# Mutants of a minibinder against the XerC core-binding domain

A phenylalanine ring sits among leucines and valines on a helical face of the target, with an arginine and an aspartate close by. The target is the core-binding domain of the tyrosine recombinase XerC from Escherichia coli O1:K1 / APEC.

Target sequence: TDLHTDVERYLRYLSVERQLSPITLLNYQRQLEAIIHFASENGLQSWQQCDVTMVRNFAVRSRRKGLGAASLALRLSALRSFFDWLV

Starting minibinder, 63 residues: SIREHIRDQIKIDYARKVIDLSLKYMKKKGAALESSKADVIRQFREEFAQITREFEAAMAAVQ

Backbone model:
């Protein structure tokens, strides 16, 4: 399954079963798209290929590009929620 | 503020711990027999709950 397919299923889950507001869903989508972009640049084809090193590198690169701690916390929180759902 | 920065670091730490746990359990579930997958998910949720309790305690301590 490609990276986008799993994220789309997750966002549908959040919309249908968790009934999150459209604004909240859009924020989740934005955060997950950043992570999809990074994963794609590193050659990932599925989330099962992800490892702790990739996540660490994402956080480090984000801080090097100037992302603040609050913004990083939001992105990692979105990723956390997504990964725990995938289990 | 200093408190807000500390809260952000606690949130980052929590997210990293849960992500690491999730990656571990995705591998464990993928390797498990179908009849065992429910137990794997139950174990995941128990460890997740512990990490969450630690996070909640850390956030409460910052106030």
């Amino acid at each position: 399954t490609d990276l986008h397919t799993d994220v789309e299923r997750y966002l549908r889950y959040l919309s249908v079963e968790r009934q999150l507001s459209p604004i909240t869903l859009l924020n989740y989508q934005r955060q997950l798209e950043a992570i999809i972009h990074f994963a794609s640049e590193n050659g990932l084809q599925s989330w099962q290929q992800c490892d702790v090193t990739m996540v660490r590198n994402f956080a480090v690169r984000s801080r090097r590009k100037g992302l603040g701690a609050a913004s990083l916390a939001l992105r990692l929180s979105a990723l956390r929620s997504f990964f725990d759902w995938l289990v | 503020s200093i408190r807000e920065h500390i809260r952000d670091q606690i949130k980052i730490d929590y997210a990293r711990k849960v992500i690491d746990l999730s990656l571990k359990y995705m591998k464990k579930k993928g390797a498990a027999l179908e009849s065992s997958k429910a137990d794997v998910i139950r174990q995941f949720r128990e460890e997740f709950a512990q990490i969450t309790r630690e996070f909640e305690a850390a956030m409460a301590a910052v106030q």

That phenylalanine is F83. The binder's first helix runs from target A69 past L76 and F83 to V87, while its second helix meets target D84 and V87. All structures and outcomes here are predictions, with no measurements behind them. Each mutant is made from, and compared with, the best design so far, called the template.

1. Does S22L+L23I show enhanced predicted affinity over the template? No, it is greatly diminished. In the template, binder S22 and L23 both lie against target F83, and L23 also reaches C50, D51 and V52. The mutant has no reliable placement on the target. A larger side chain at position 22 may crowd F83, but the two mutations are not tested separately.

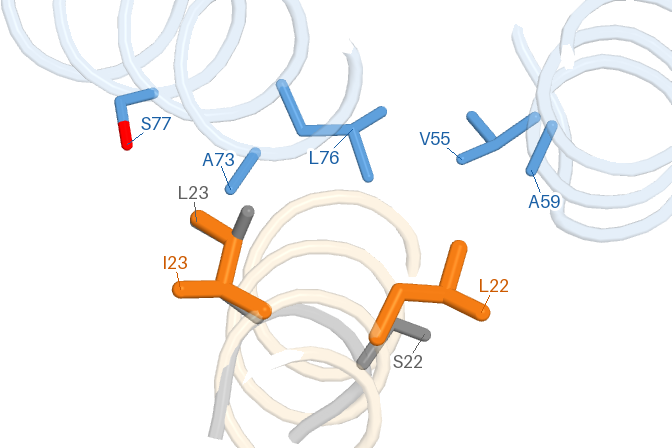
S22L+L23I with the template overlaid on the mutant's pose, showing old side chains in gray, new ones in orange and target V55, A59, A73, L76 and S77 in blue. Here and below, any dashes link polar atoms that lie close in one sampled model; the text goes by what most predictions agree on, which may be fewer bonds.

2. What does D8S+A15N do to computed affinity? It decreases sharply. Binder D8 rests on target A69 and A70, and A15 on L76, whereas the mutant's contacts are too uncertain to read. Shortening position 8 and removing its charge may loosen this end of the first helix, though the pair leaves the cause open.

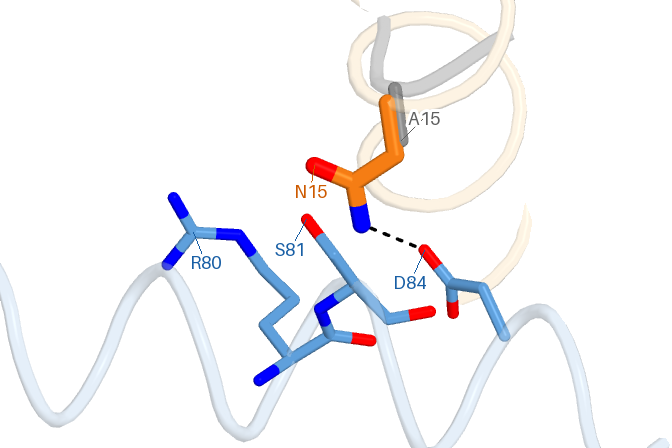
A15N with target R80, S81 and D84, the template overlaid on the mutant's pose.

3. Is R7K+M26W predicted to bind more tightly or more loosely than the template? Neither; the two are about level, and the template stays. Binder position 7 makes no lasting contact with either side chain. M26 touches target F83, L86 and V87, while W26 leaves F83, adds W47 and Q48, and hydrogen-bonds to the L86 backbone. Contacts lost by binder R16 and L23 may offset these gains.

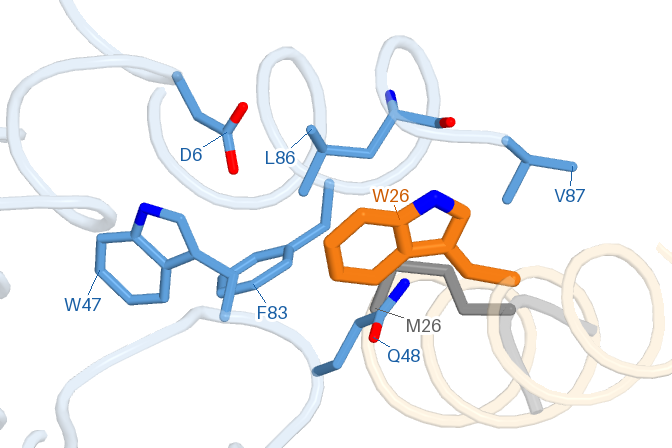
M26W with target D6, W47, Q48, F83, L86 and V87.

4. Does D20W+L23V enhance modelled affinity? No, it is comparable, and neither mutation is kept. Binder W20 lies on target V52 just as D20 does, so the large ring finds no new partner. The smaller V23 holds target C50 and F83 but gives up D51 and V52. This stretch seems to tolerate some redistribution of bulk.

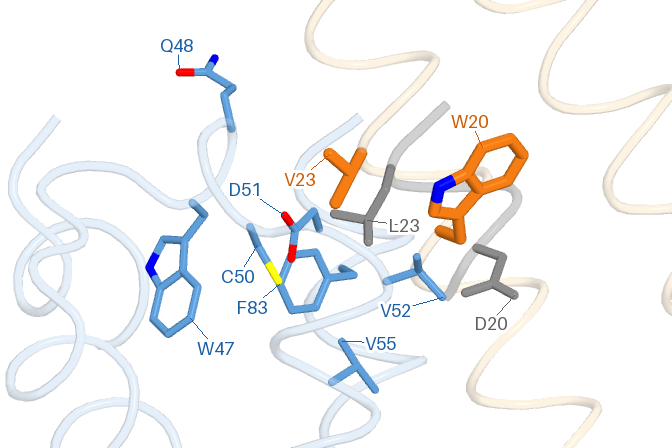
D20W+L23V with target W47, Q48, C50, D51, V52, V55 and F83.

5. How does F44I affect predicted affinity? It falls steeply. F44, on the binder's second helix, lies against target D84 and V87, and with isoleucine there the complex has no dependable arrangement. A short, branched side chain probably cannot match the reach and flat surface of an aromatic ring, even though both are hydrophobic.

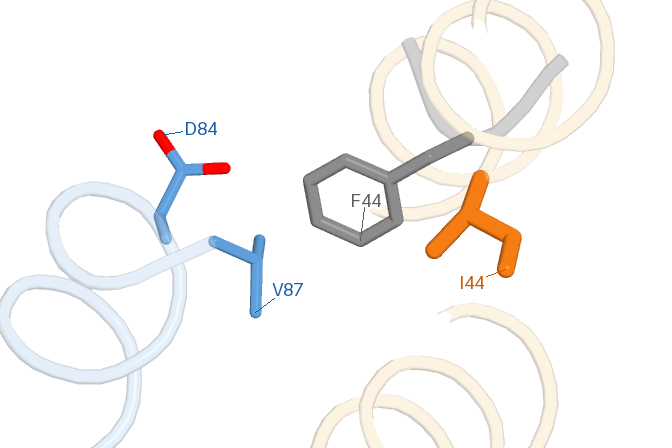
F44I with target D84 and V87.

6. Is K29I expected to be a tighter or a looser binder? Much looser. Binder K29 leans on target V87 and donates a hydrogen bond to its backbone. An isoleucine side chain cannot make that bond, and the mutant cannot be placed with confidence. The lysine plausibly fastens the far end of the first helix.

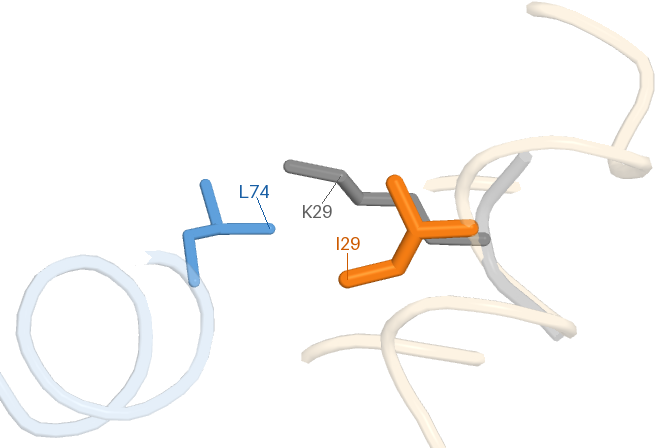
K29I with target L74, the template overlaid on the mutant's pose.

7. Does D20E+L23I show enhanced computed affinity? Yes, and it becomes the template. Binder E20 keeps the contact with target V52 and, being one methylene longer than aspartate, reaches R56 to form a salt bridge. I23 retains target C50, D51 and F83 but releases V52, while binder R16 stops resting on R56 and L76. Either the new charge pair or the shape of isoleucine could account for the gain. Since L23I is accommodated here, S22L becomes the likelier problem in mutant 1.

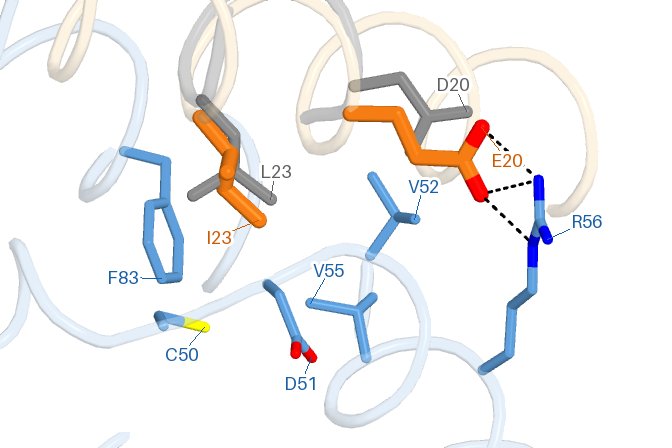
D20E+L23I with target C50, D51, V52, V55, R56 and F83.

8. What is the effect of Q9R+R45Y on predicted affinity? It decreases greatly. In the template, binder Q9 only grazes target R63 and A69, and R45 forms a salt bridge with D84. The mutant gives no trustworthy pose. An arginine at position 9 might repel target R63, or a bulky tyrosine might fit poorly beside D84.

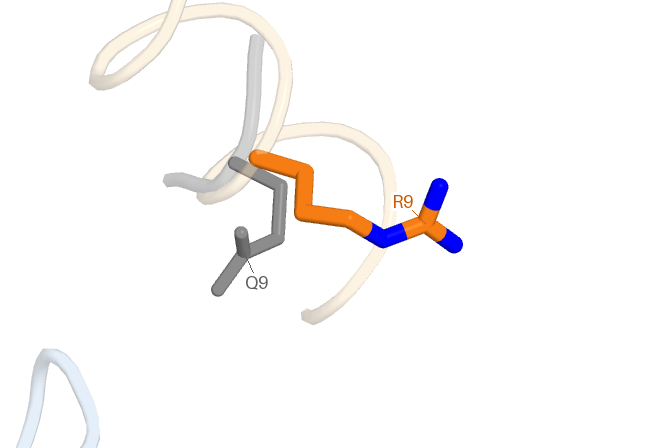
Q9R, the template overlaid on the mutant's pose, with no target residue near enough to draw.

9. On the current template, is D8S+A15N modelled as tighter or looser? Far looser, as before. Binder D8 sits on target A69 and A70, and A15 now touches both L76 and R80, but the mutant again has no well-defined position. The mutations at 20 and 23, farther along the helix, evidently do not compensate for this pair.

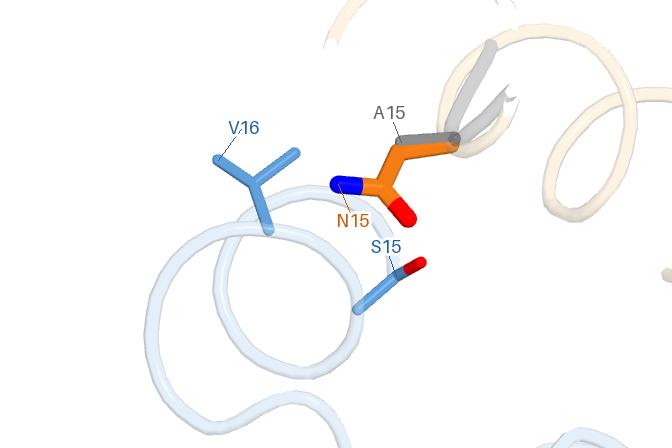
A15N with target S15 and V16, the template overlaid on the mutant's pose.

10. Does F44Y enhance predicted affinity? Yes, and it is carried forward. Binder F44 touches only target V87 in this template. Y44 preserves that contact and adds a hydrogen bond to D84, although binder K29 no longer leans on V87. Taken with F44I, this suggests that the site suits an aromatic ring, especially one whose hydroxyl can meet the nearby carboxylate.

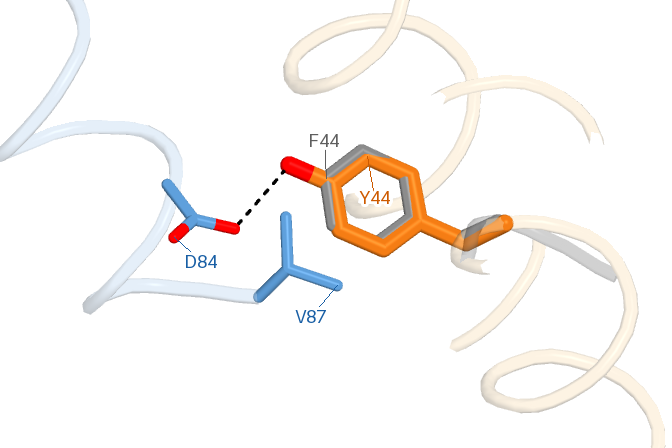
F44Y with target D84 and V87.

11. What does R16L+K17S do to modelled affinity? It increases slightly, making this the template. Binder R16 holds a positive charge close to target R56, whereas L16 is neutral and settles against target L76. Position 17 has no persistent contact before or after. Exchanging repulsion for hydrophobic contact is the likelier explanation, though a contribution from K17S cannot be excluded.

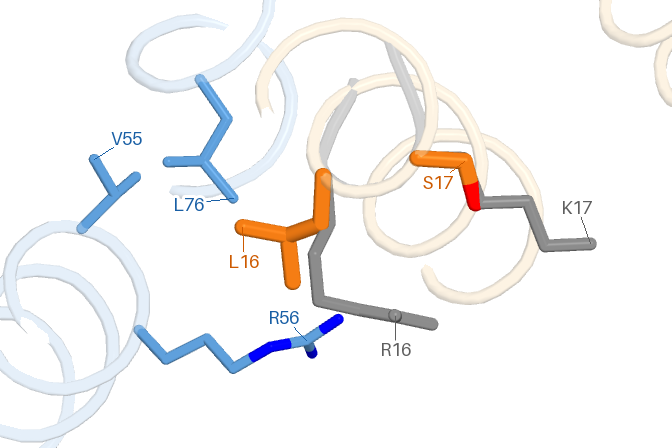
R16L+K17S with target V55, R56 and L76.

12. Is A15N+E20D predicted to be tighter or looser? Slightly tighter, and both mutations are kept. Binder A15 touches only target L76. N15 touches L76 and S77, and its amide hydrogen-bonds to R80 and the A73 backbone. D20 stays on target V52 but loses the salt bridge to R56, a loss the new hydrogen bonds may outweigh. The result casts suspicion on D8S in mutants 2 and 9, although their templates differ from this one.

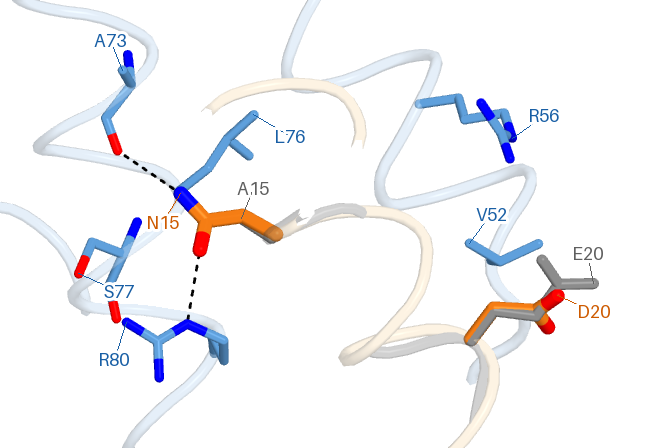
A15N+E20D with target V52, R56, A73, L76, S77 and R80.

13. Does D8L+S22K show enhanced computed affinity? No, it is greatly diminished. Binder L8 still meets target A69 and A70, and K22 keeps F83 while adding a salt bridge to D84. Despite further gains at D20 and Y25, the binder loses the hydrogen bonds from Y44 to target D84 and from K29 to V87, along with the contact of Y14 with R80. K22 may compete with Y44 for the same carboxylate, or position 8 may need its charge.

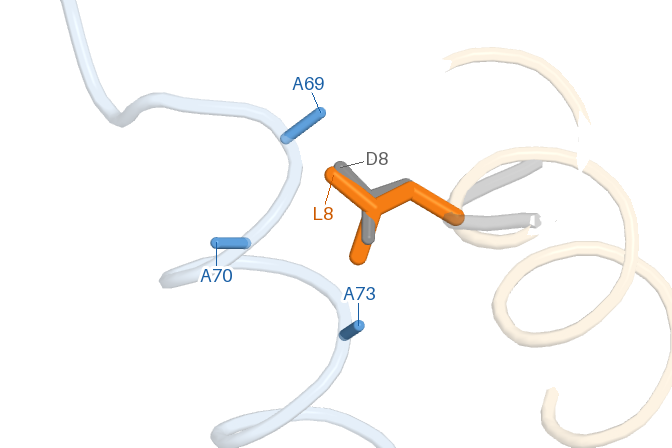
D8L with target A69, A70 and A73.

14. How does H5Y+K27V affect expected affinity? It decreases slightly. Binder Y5 rests on target A69, which H5 only brushes. K27 hydrogen-bonds to the backbone of target C50, whereas V27 has no side-chain donor and scarcely reaches Q48. Losing that bond may cost a little more than the tyrosine contributes.

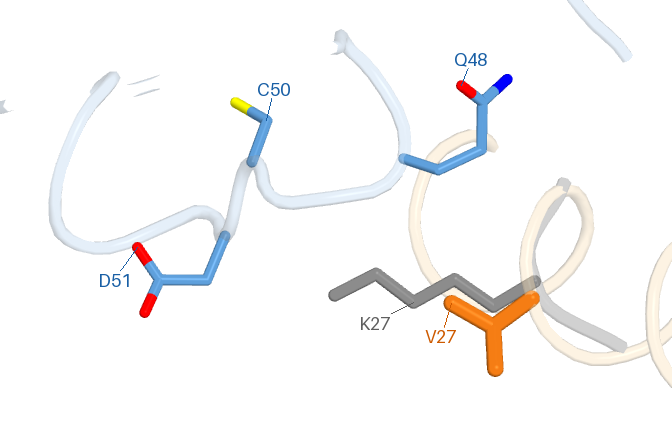
K27V with target Q48, C50 and D51.

15. Is Y14Q+M26S a tighter or a looser binder in the prediction? Looser. Binder Y14 lies against target R80, which Q14 hardly touches. M26 covers target W47, Q48 and L86, while the short, polar S26 merely skims L86 and V87. Binder I23 and K27 also lose their contacts with target C50. Both mutations remove nonpolar surface, so either may be responsible.

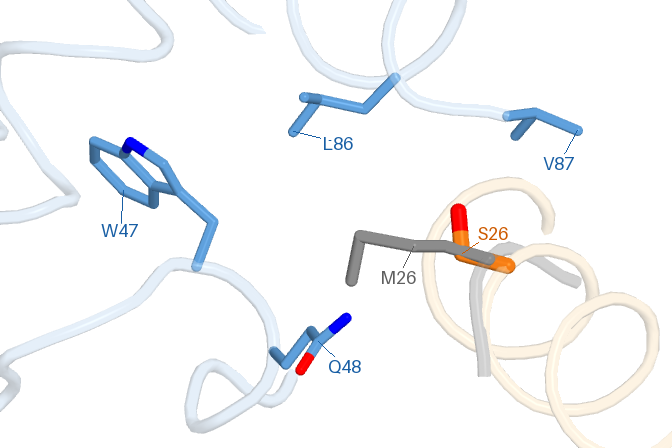
M26S with target W47, Q48, L86 and V87.

16. Does V18L+R45H enhance predicted affinity? No, it is comparable, and the template stays. Binder L18 rests on target R80 as V18 does, while H45 gives up the salt bridge to D84 and finds no steady partner. Binder F48 shifts from target D84 to R80, which loses its contact with Y14 and its hydrogen bond with N15. The R45 salt bridge appears dispensable here, so its loss alone probably does not explain mutant 8.

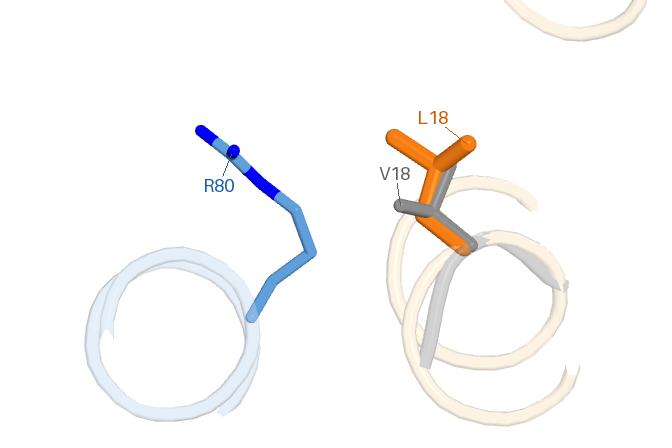
V18L with target R80.

The best design overall is mutant 12, which is predicted to bind far better than the start. It carries A15N+R16L+K17S+L23I+F44Y, with position 20 back at aspartate.

Final sequence: SIREHIRDQIKIDYNLSVIDLSIKYMKKKGAALESSKADVIRQYREEFAQITREFEAAMAAVQ

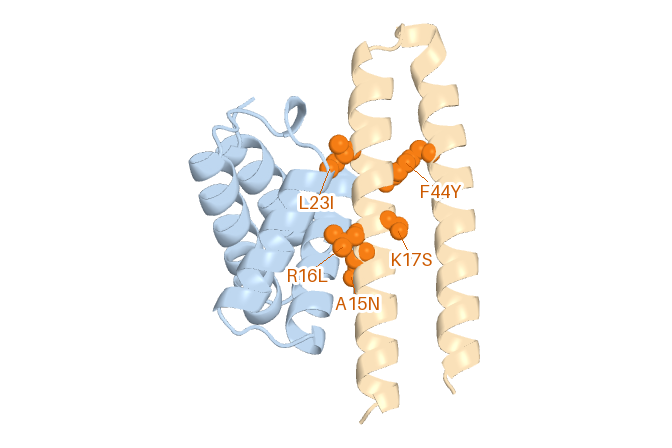
The whole final complex, with the target in pale blue, the binder in pale orange and the side chains that differ from the start as orange spheres.

Against this target, the predictions favor a first helix with a hydrophobic face, in which binder I12, L16, I19 and I23 cover the target surface around L72, L76, L79 and F83. Nonpolar bulk also seems useful alongside it, with binder Y14 and V18 on target R80, and methionine or tryptophan at position 26 near target L86.

Around that face, they favor well-placed hydrogen-bond donors. The clearest cases, each isolated by a single mutation, are binder Y44 for target D84 and binder K29 for the V87 backbone. Paired mutations give weaker support to binder N15, between target A73 and R80, and to K27 beside target C50. Binder positions 20 and 45 appear able to do without their salt bridges.

The predictions argue against replacing the ring at binder position 44 or the lysine at 29 with isoleucine. More tentatively, they disfavor removing D8, enlarging S22, shrinking positions 14 and 26 together, and placing positive charge near target R56 or R63.